# Mutating a minibinder against a Flavobacteriaceae lipocalin-like protein

A tryptophan on one of the target's strands is the landmark of this site, with the binder's third helix lying against it. The target is a lipocalin-like domain-containing protein from Flavobacteriaceae.

Target sequence: MRYLYSFLALTMLFVTFGCSQSINSGDIKEINGYWEIVKAKLPNEEEKDYTINSSIDFFQIEENGVGFRQKVMPQFNGEYLTNDIQEDLTVEFTNEGTFLHYKTEFAEWKEEIVKINKEQLVVKNENDIMYYYKRPVPFSLK

Starting minibinder, 66 residues: DKEEIRERLIRLIELIEELREERGPDPVIDFVLNWAYQVLDDIEFQSEASAESALMSIYYWYKQLQ

Predicted structure:
């Protein structure tokens, strides 16, 4: 009983410090690669669905949380045409959330990562718009 | 403001469309043009900063294509 209470108290202390968990650096590695936007959701719950002409984004973030995002064009052979225009990207880990900080020569903005795993990316922008991404489906041969 | 960004994006789209007419079908021009259409369609959902960055990136592409 005594060591059980001590163990539980210590465990509860760690749990309370971690109860507001944001996405960690291990989770961030799942962002790398290609994402296709499928939906935007406004704060008033209105939704916009994206179809076959959806934007394709490529993310590459190193272990130190620094990298880039760029727009890419899908091709028939399953590859993506790219260019050298990239948005500088830094990951910020805070007690209030995990944020993608974008910077170009024209502007800076951020998005909170709401969800990230191998199959889903959900972000929220500064206007509380939710963007839902999934991995791209194979390009049609039409 | 976003209305100004919208107006500038519409003009930029017209310029890219003129380039496409002059050169004929080109996958890079079509990609940039479709990207511009998507930004215009989504502009009410984006932050002003994100929309301005997209506008200027599309403009930079247009300048390189000339």
């Amino acid at each position: 009983m005594r060591y059980l209470y001590s163990f539980l108290a210590l465990t509860m202390l760690f749990v309370t410090f971690g109860c507001s968990q944001s996405i960690n650096s291990g989770d961030i590695k799942e962002i790398n690669g290609y994402w296709e936007i499928v939906k935007a959701k406004l704060p008033n719950e209105e939704e916009k669905d994206y179809t076959i002409n959806s934007s394709i984004d490529f993310f590459q973030i190193e272990e130190n949380g620094v990298g880039f995002r760029q727009k890419v064009m899908p091709q028939f052979n399953g590859e993506y045409l790219t260019n050298d225009i990239q948005e500088d990207l830094t990951v910020e880990f805070t007690n209030e959330g995990t944020f993608l900080h974008y910077k170009t020569e024209f502007a800076e903005w951020k998005e909170e990562i709401v969800k990230i795993n191998k199959e889903q990316l959900v972000v929220k922008n500064e206007n509380d718009i939710m963007y839902y991404y999934k991995r791209p489906v194979p390009f049609s041969l039409k | 403001d976003k209305e100004e960004i919208r107006e500038r994006l519409i003009r930029l789209i017209e310029l890219i469309e003129e380039l496409r007419e002059e050169r004929g079908p080109d996958p890079v021009i079509d990609f940039v043009l479709n990207w511009a259409y998507q930004v215009l369609d989504d502009i009410e959902f984006q932050s002003e900063a994100s929309a301005e960055s997209a506008l200027m990136s599309i403009y930079y592409w247009y300048k390189q294509l000339q």

Every structure and binding effect here is computed, not measured. Each step mutates the reference, meaning the best binder so far.

## Step 1: Q38H

Q38H leaves predicted binding essentially unchanged, so the starting design remains the reference. The helix 2 glutamine only grazes target I37, Y50, N53 and S55, and histidine just brushes N53. Neither is closely engaged, which probably explains the indifference.

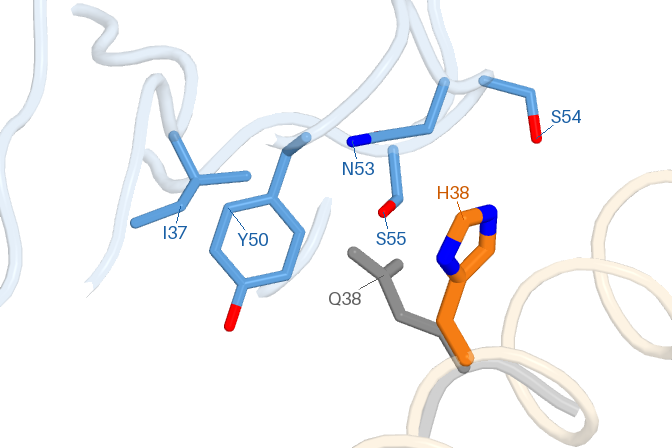
Q38H with target I37, Y50, N53, S54 and S55, showing the old side chain in gray, the new in orange and the target's residues in blue. Here and below, any dashes link polar atoms that lie close in one sampled model; some don't hold up in repeat predictions, and the text doesn't count them.

## Step 2: A49L

The calculation disfavors A49L, and alanine stays. It sits in helix 3, lightly touching target A107, E108 and the landmark W109. With leucine, the binder cannot be placed reliably, so lack of room is only a guess at the cause.

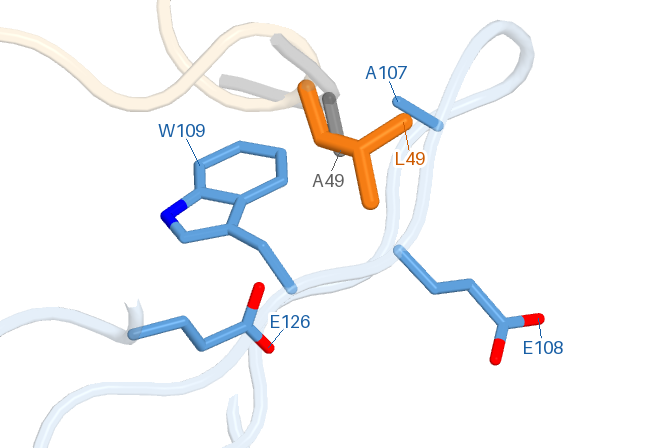
A49L beside target A107, E108, W109 and E126.

## Step 3: Q46M and S50A

Together, Q46M and S50A improve predicted binding, and both enter the reference. In the binder's loop, Q46 skims target N125, N127 and Y131, whereas M46 makes a backbone hydrogen bond to N127. In helix 3, residue 50 rests on target W109 before and after, and losing the hydroxyl may suit that aromatic surface. This step alone cannot divide the credit.

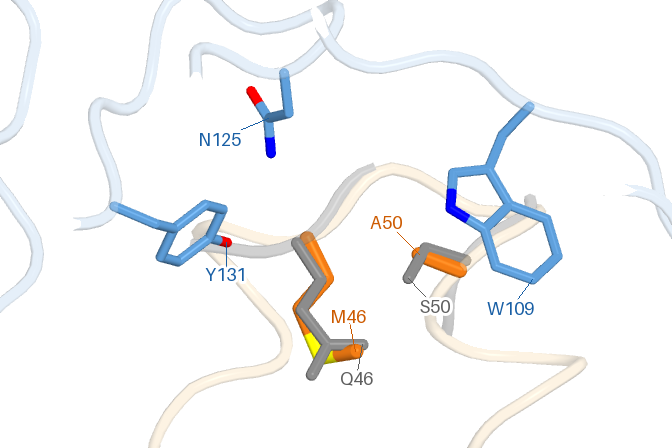
Q46M and S50A with target W109, N125 and Y131.

## Step 4: P27E

With P27E, predicted binding stays about the same, and proline is retained. Glutamate settles against target M73, which the helix 2 proline hardly reaches. Closer contact does not automatically pay, perhaps because a charged side chain gains little beside methionine.

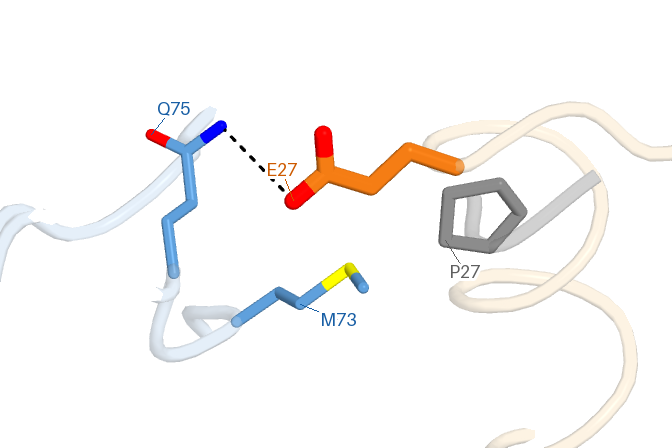
P27E near target M73 and Q75.

## Step 5: S47V

S47V makes the modelled interaction much stronger and joins the reference. The loop serine only brushes target W109, N125, E126 and N127, while valine fits against N125 and E126. Elsewhere, binder V28, Q38 and F45 gain packing with target L81, Y50 and A40, respectively. The branched, nonpolar side chain may fill a gap and help seat helix 2 as well.

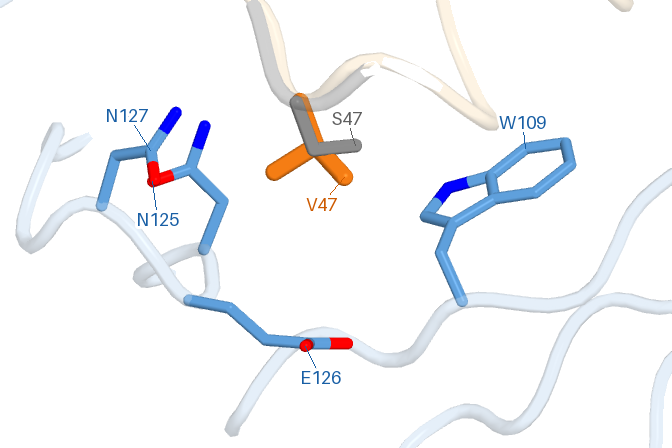
S47V among target W109, N125, E126 and N127.

## Step 6: F31M and Q38Y

Combining F31M with Q38Y greatly reduces predicted binding, so neither is kept. Both lie in helix 2. Methionine retains phenylalanine's contacts with target V72 and M73 and adds N83, while tyrosine, like glutamine, lies against target Y50.

Despite new backbone hydrogen bonds elsewhere, binder V28 loses its packing against target M73 and L81, as does binder D42 against target K48. Helix 2 may sit less well, but neither mutation can be blamed individually.

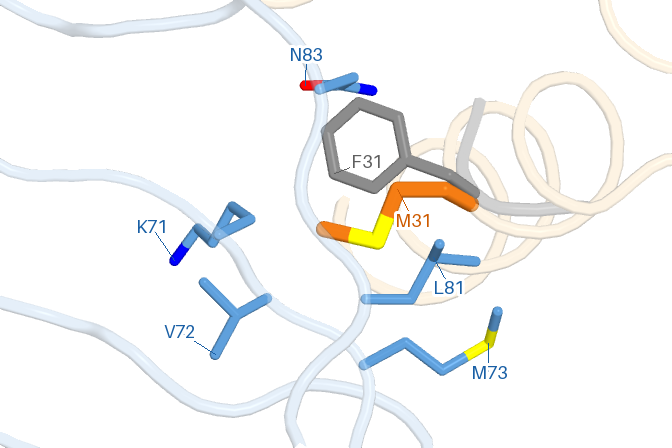
F31M with target K71, V72, M73, L81 and N83, the old binder overlaid on the new pose.

## Step 7: Y60G

The Y60G variant is predicted to bind more tightly and becomes the reference. Tyrosine in helix 3 leans on target I85, which glycine scarcely touches. The contacts do not explain this gain, and glycine usually destabilizes helices, so I would not generalize from it.

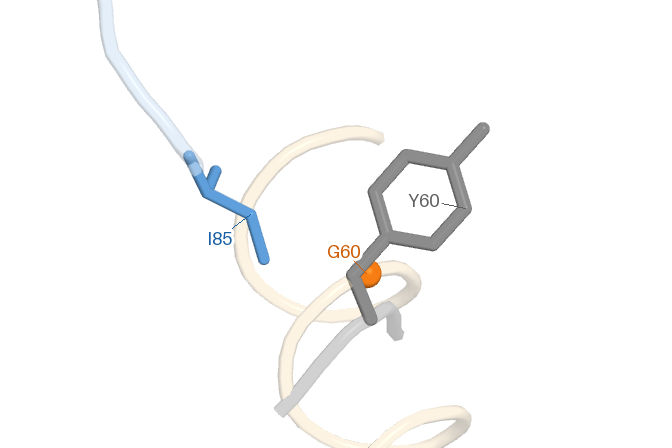
Y60G next to target I85.

## Step 8: W35E

The predicted effect of W35E is negative, and tryptophan stays. Its ring extends from helix 2 to lie against target K71, whereas glutamate hydrogen bonds to target S55. Binder V28 also loses target M73 and L81. The new contacts, here and elsewhere, apparently cannot replace a broad ring against lysine's long side chain.

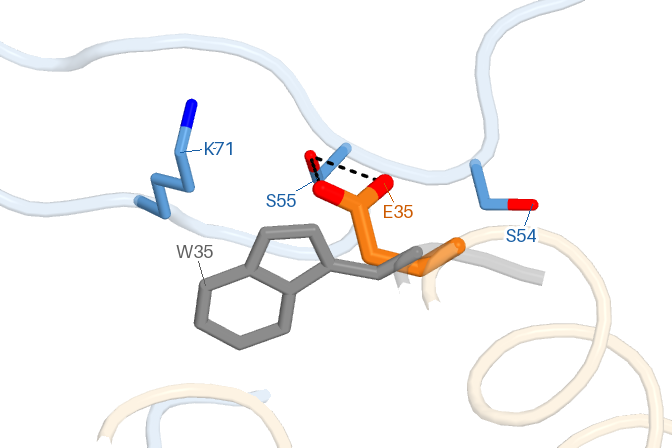
W35E with target S54, S55 and K71.

## Step 9: M46Q

Reverting with M46Q makes the modelled interaction far weaker, so methionine remains. The backbone hydrogen bond to target N127 disappears, and the binder shifts, leaving glutamine loosely near target L42 and I129. Binder F45 loses target A40 and I129, while binder V47 moves onto A40 and L42.

This isolates M46 as important in the current reference. Since glutamine has the same backbone, methionine plausibly acts by influencing how the loop sits.

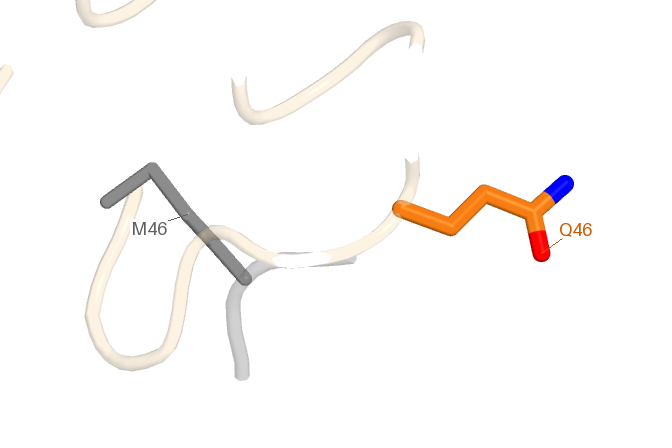
M46Q with the old binder overlaid on the new pose and no target residue close enough to draw.

## Step 10: F31W and W61L

Predicted binding is reduced by the pair F31W and W61L, and both are dropped. At position 31, tryptophan keeps target K71, V72 and M73 but loses S55. Leucine at 61, in helix 3, still meets target N83 and I85. Binder V28 loses target M73 and L81, and binder S53 switches its hydrogen bond from target E87 to T104. Either size change could be responsible.

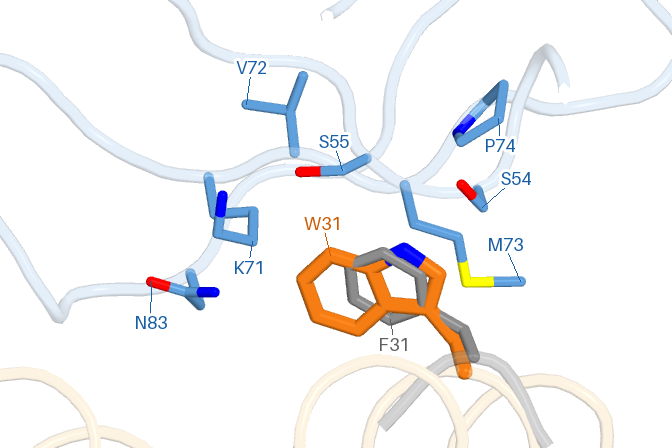
F31W amid target S55, K71, V72, M73 and their neighbors.

## Step 11: A50L

A50L is strongly disfavored by the calculation and is discarded. Leucine contacts target W109 just as alanine does, but binder F45 comes away from target A40 and Y131. Extra bulk against the tryptophan may prop the binder away from the neighboring patch.

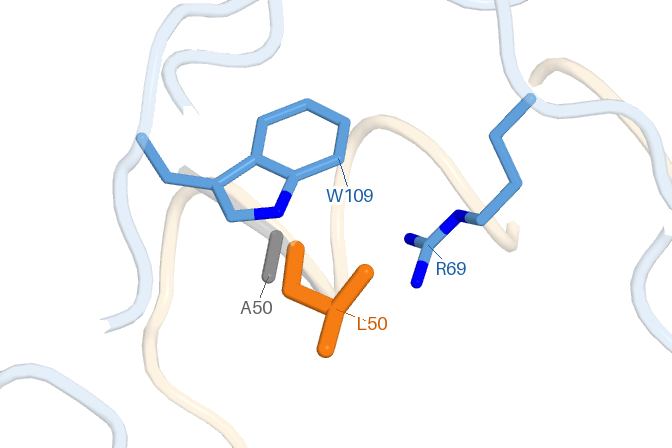
A50L beside target R69 and W109.

## Step 12: W61E

W61E weakens the modelled interaction, leaving the reference as it is. Glutamate still touches target N83 and I85, though a carboxylate is probably a poorer partner for isoleucine than an indole ring. Helix 2 contacts change too: binder F31 gains target L81, T82 and N83, while binder V28 loses target M73 and L81, and binder Q38 loses target Y50.

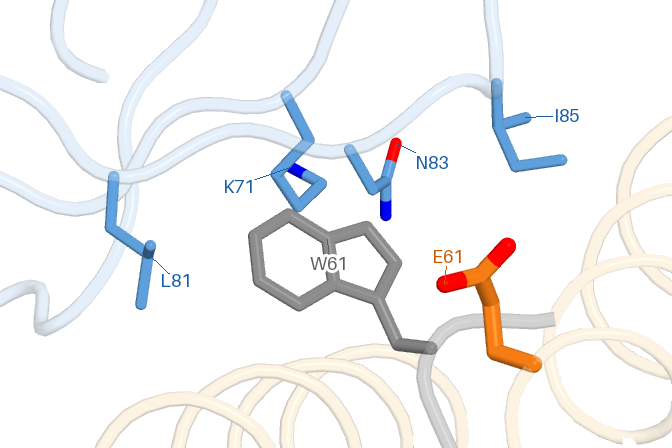
W61E with target K71, L81, N83 and I85.

## Step 13: V47S

The V47S reversion is predicted to bind more weakly, so valine stays. Close packing against target N125 and E126 gives way to glancing contacts. Binder F45 gains a backbone hydrogen bond to target N125 but loses A40 and L42. As in step 5, valine seems to help position that phenylalanine.

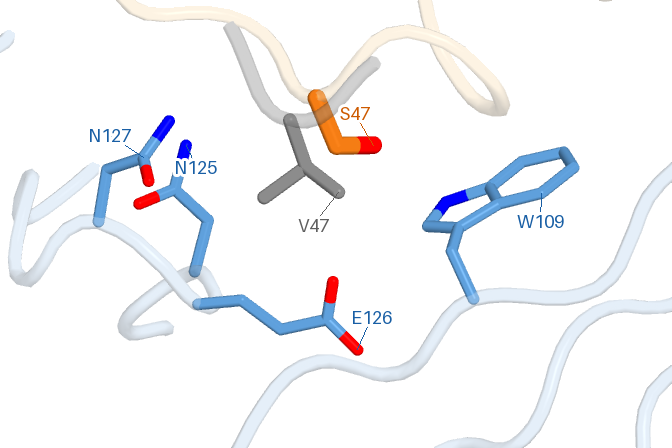
V47S among target W109, N125, E126 and N127.

## Step 14: F31R and D42M

F31R with D42M has a negative predicted effect, and neither is carried forward. Arginine leaves phenylalanine's patch for target N53, P74 and the backbone of S54. Methionine at 42, in helix 2, touches target L42 and K48 but gives up aspartate's salt bridge to K48 and hydrogen bond to Y50. Binder F45 also loses target A40 and Y131. Both mutations remove seemingly well-matched chemistry, and their effects cannot be separated.

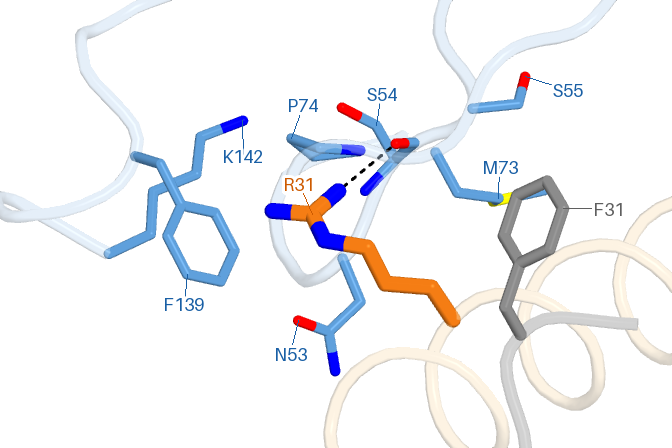
F31R near target N53, S54, S55, M73 and P74.

## Step 15: Q64L

Q64L reduces predicted binding and is set aside. The helix 3 glutamine lies against target N83 and hydrogen bonds to both N83 and D84. Leucine's side chain cannot form those bonds and only skims T82 and N83, suggesting that this stretch of target loop prefers a polar partner.

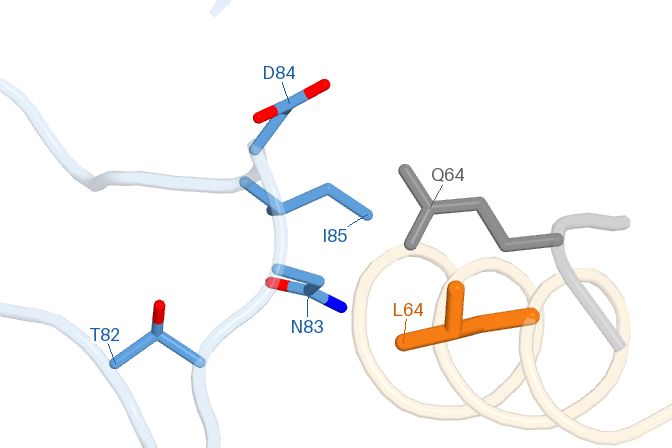
Q64L alongside target T82, N83, D84 and I85.

## Step 16: F31S

The modelled interaction gets weaker with F31S, so phenylalanine is retained. Serine keeps target M73 and adds a backbone hydrogen bond to S54, but gives up packing with S55, K71 and V72. Tested alone, this mutation suggests that the ring's coverage is worth more than the hydrogen bonds gained here and elsewhere.

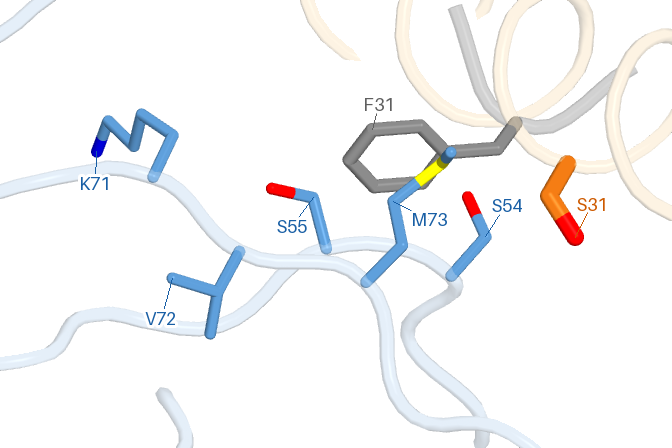
F31S with target S54, S55, K71, V72 and M73.

## Step 17: A50V

Predicted binding falls sharply with A50V, and alanine stays. Valine still rests on target W109, and binder V47 even gains target N127, so the contacts do not explain the drop. Taken with A50L, it suggests a tight size limit.

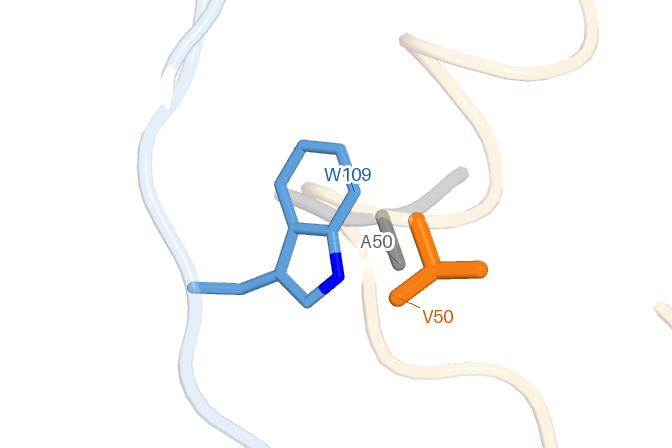
A50V against target W109.

## What the predictions favor for this target

The best design is the reference from step 7, carrying Q46M, S47V, S50A and Y60G. It is predicted to bind far more tightly than the start, with a confidently modelled interface.

Final sequence: DKEEIRERLIRLIELIEELREERGPDPVIDFVLNWAYQVLDDIEFMVEAAAESALMSIYGWYKQLQ

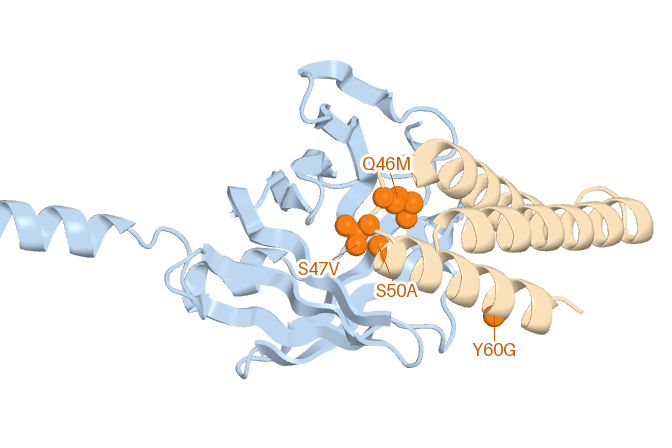
The final complex, with the target pale blue, the binder pale orange and the side chains that differ from the start as orange spheres.

Around the binder's loop, the predictions favor nonpolar side chains: M46, with its backbone hydrogen bond to target N127, and V47 against target N125 and E126. Both appear to help seat binder F45, itself never mutated, among target A40, L42, K48, I129 and Y131. Facing target W109, they favor small residues, with alanine at binder positions 49 and 50.

The calculation also prefers the existing aromatics: binder F31 over target K71, V72 and M73, binder W35 on target K71, and binder W61 on target N83 and I85. Binder Q64 supplies a favored polar partner for target N83 and D84. Binder D41 and D42 form salt bridges with target K48, although neither is tested alone.

The changes to avoid, by these predictions, are added bulk beside target W109, polar reversions in the binder's loop, small or charged replacements for those aromatics, and leucine in place of the hydrogen-bonding glutamine at binder position 64.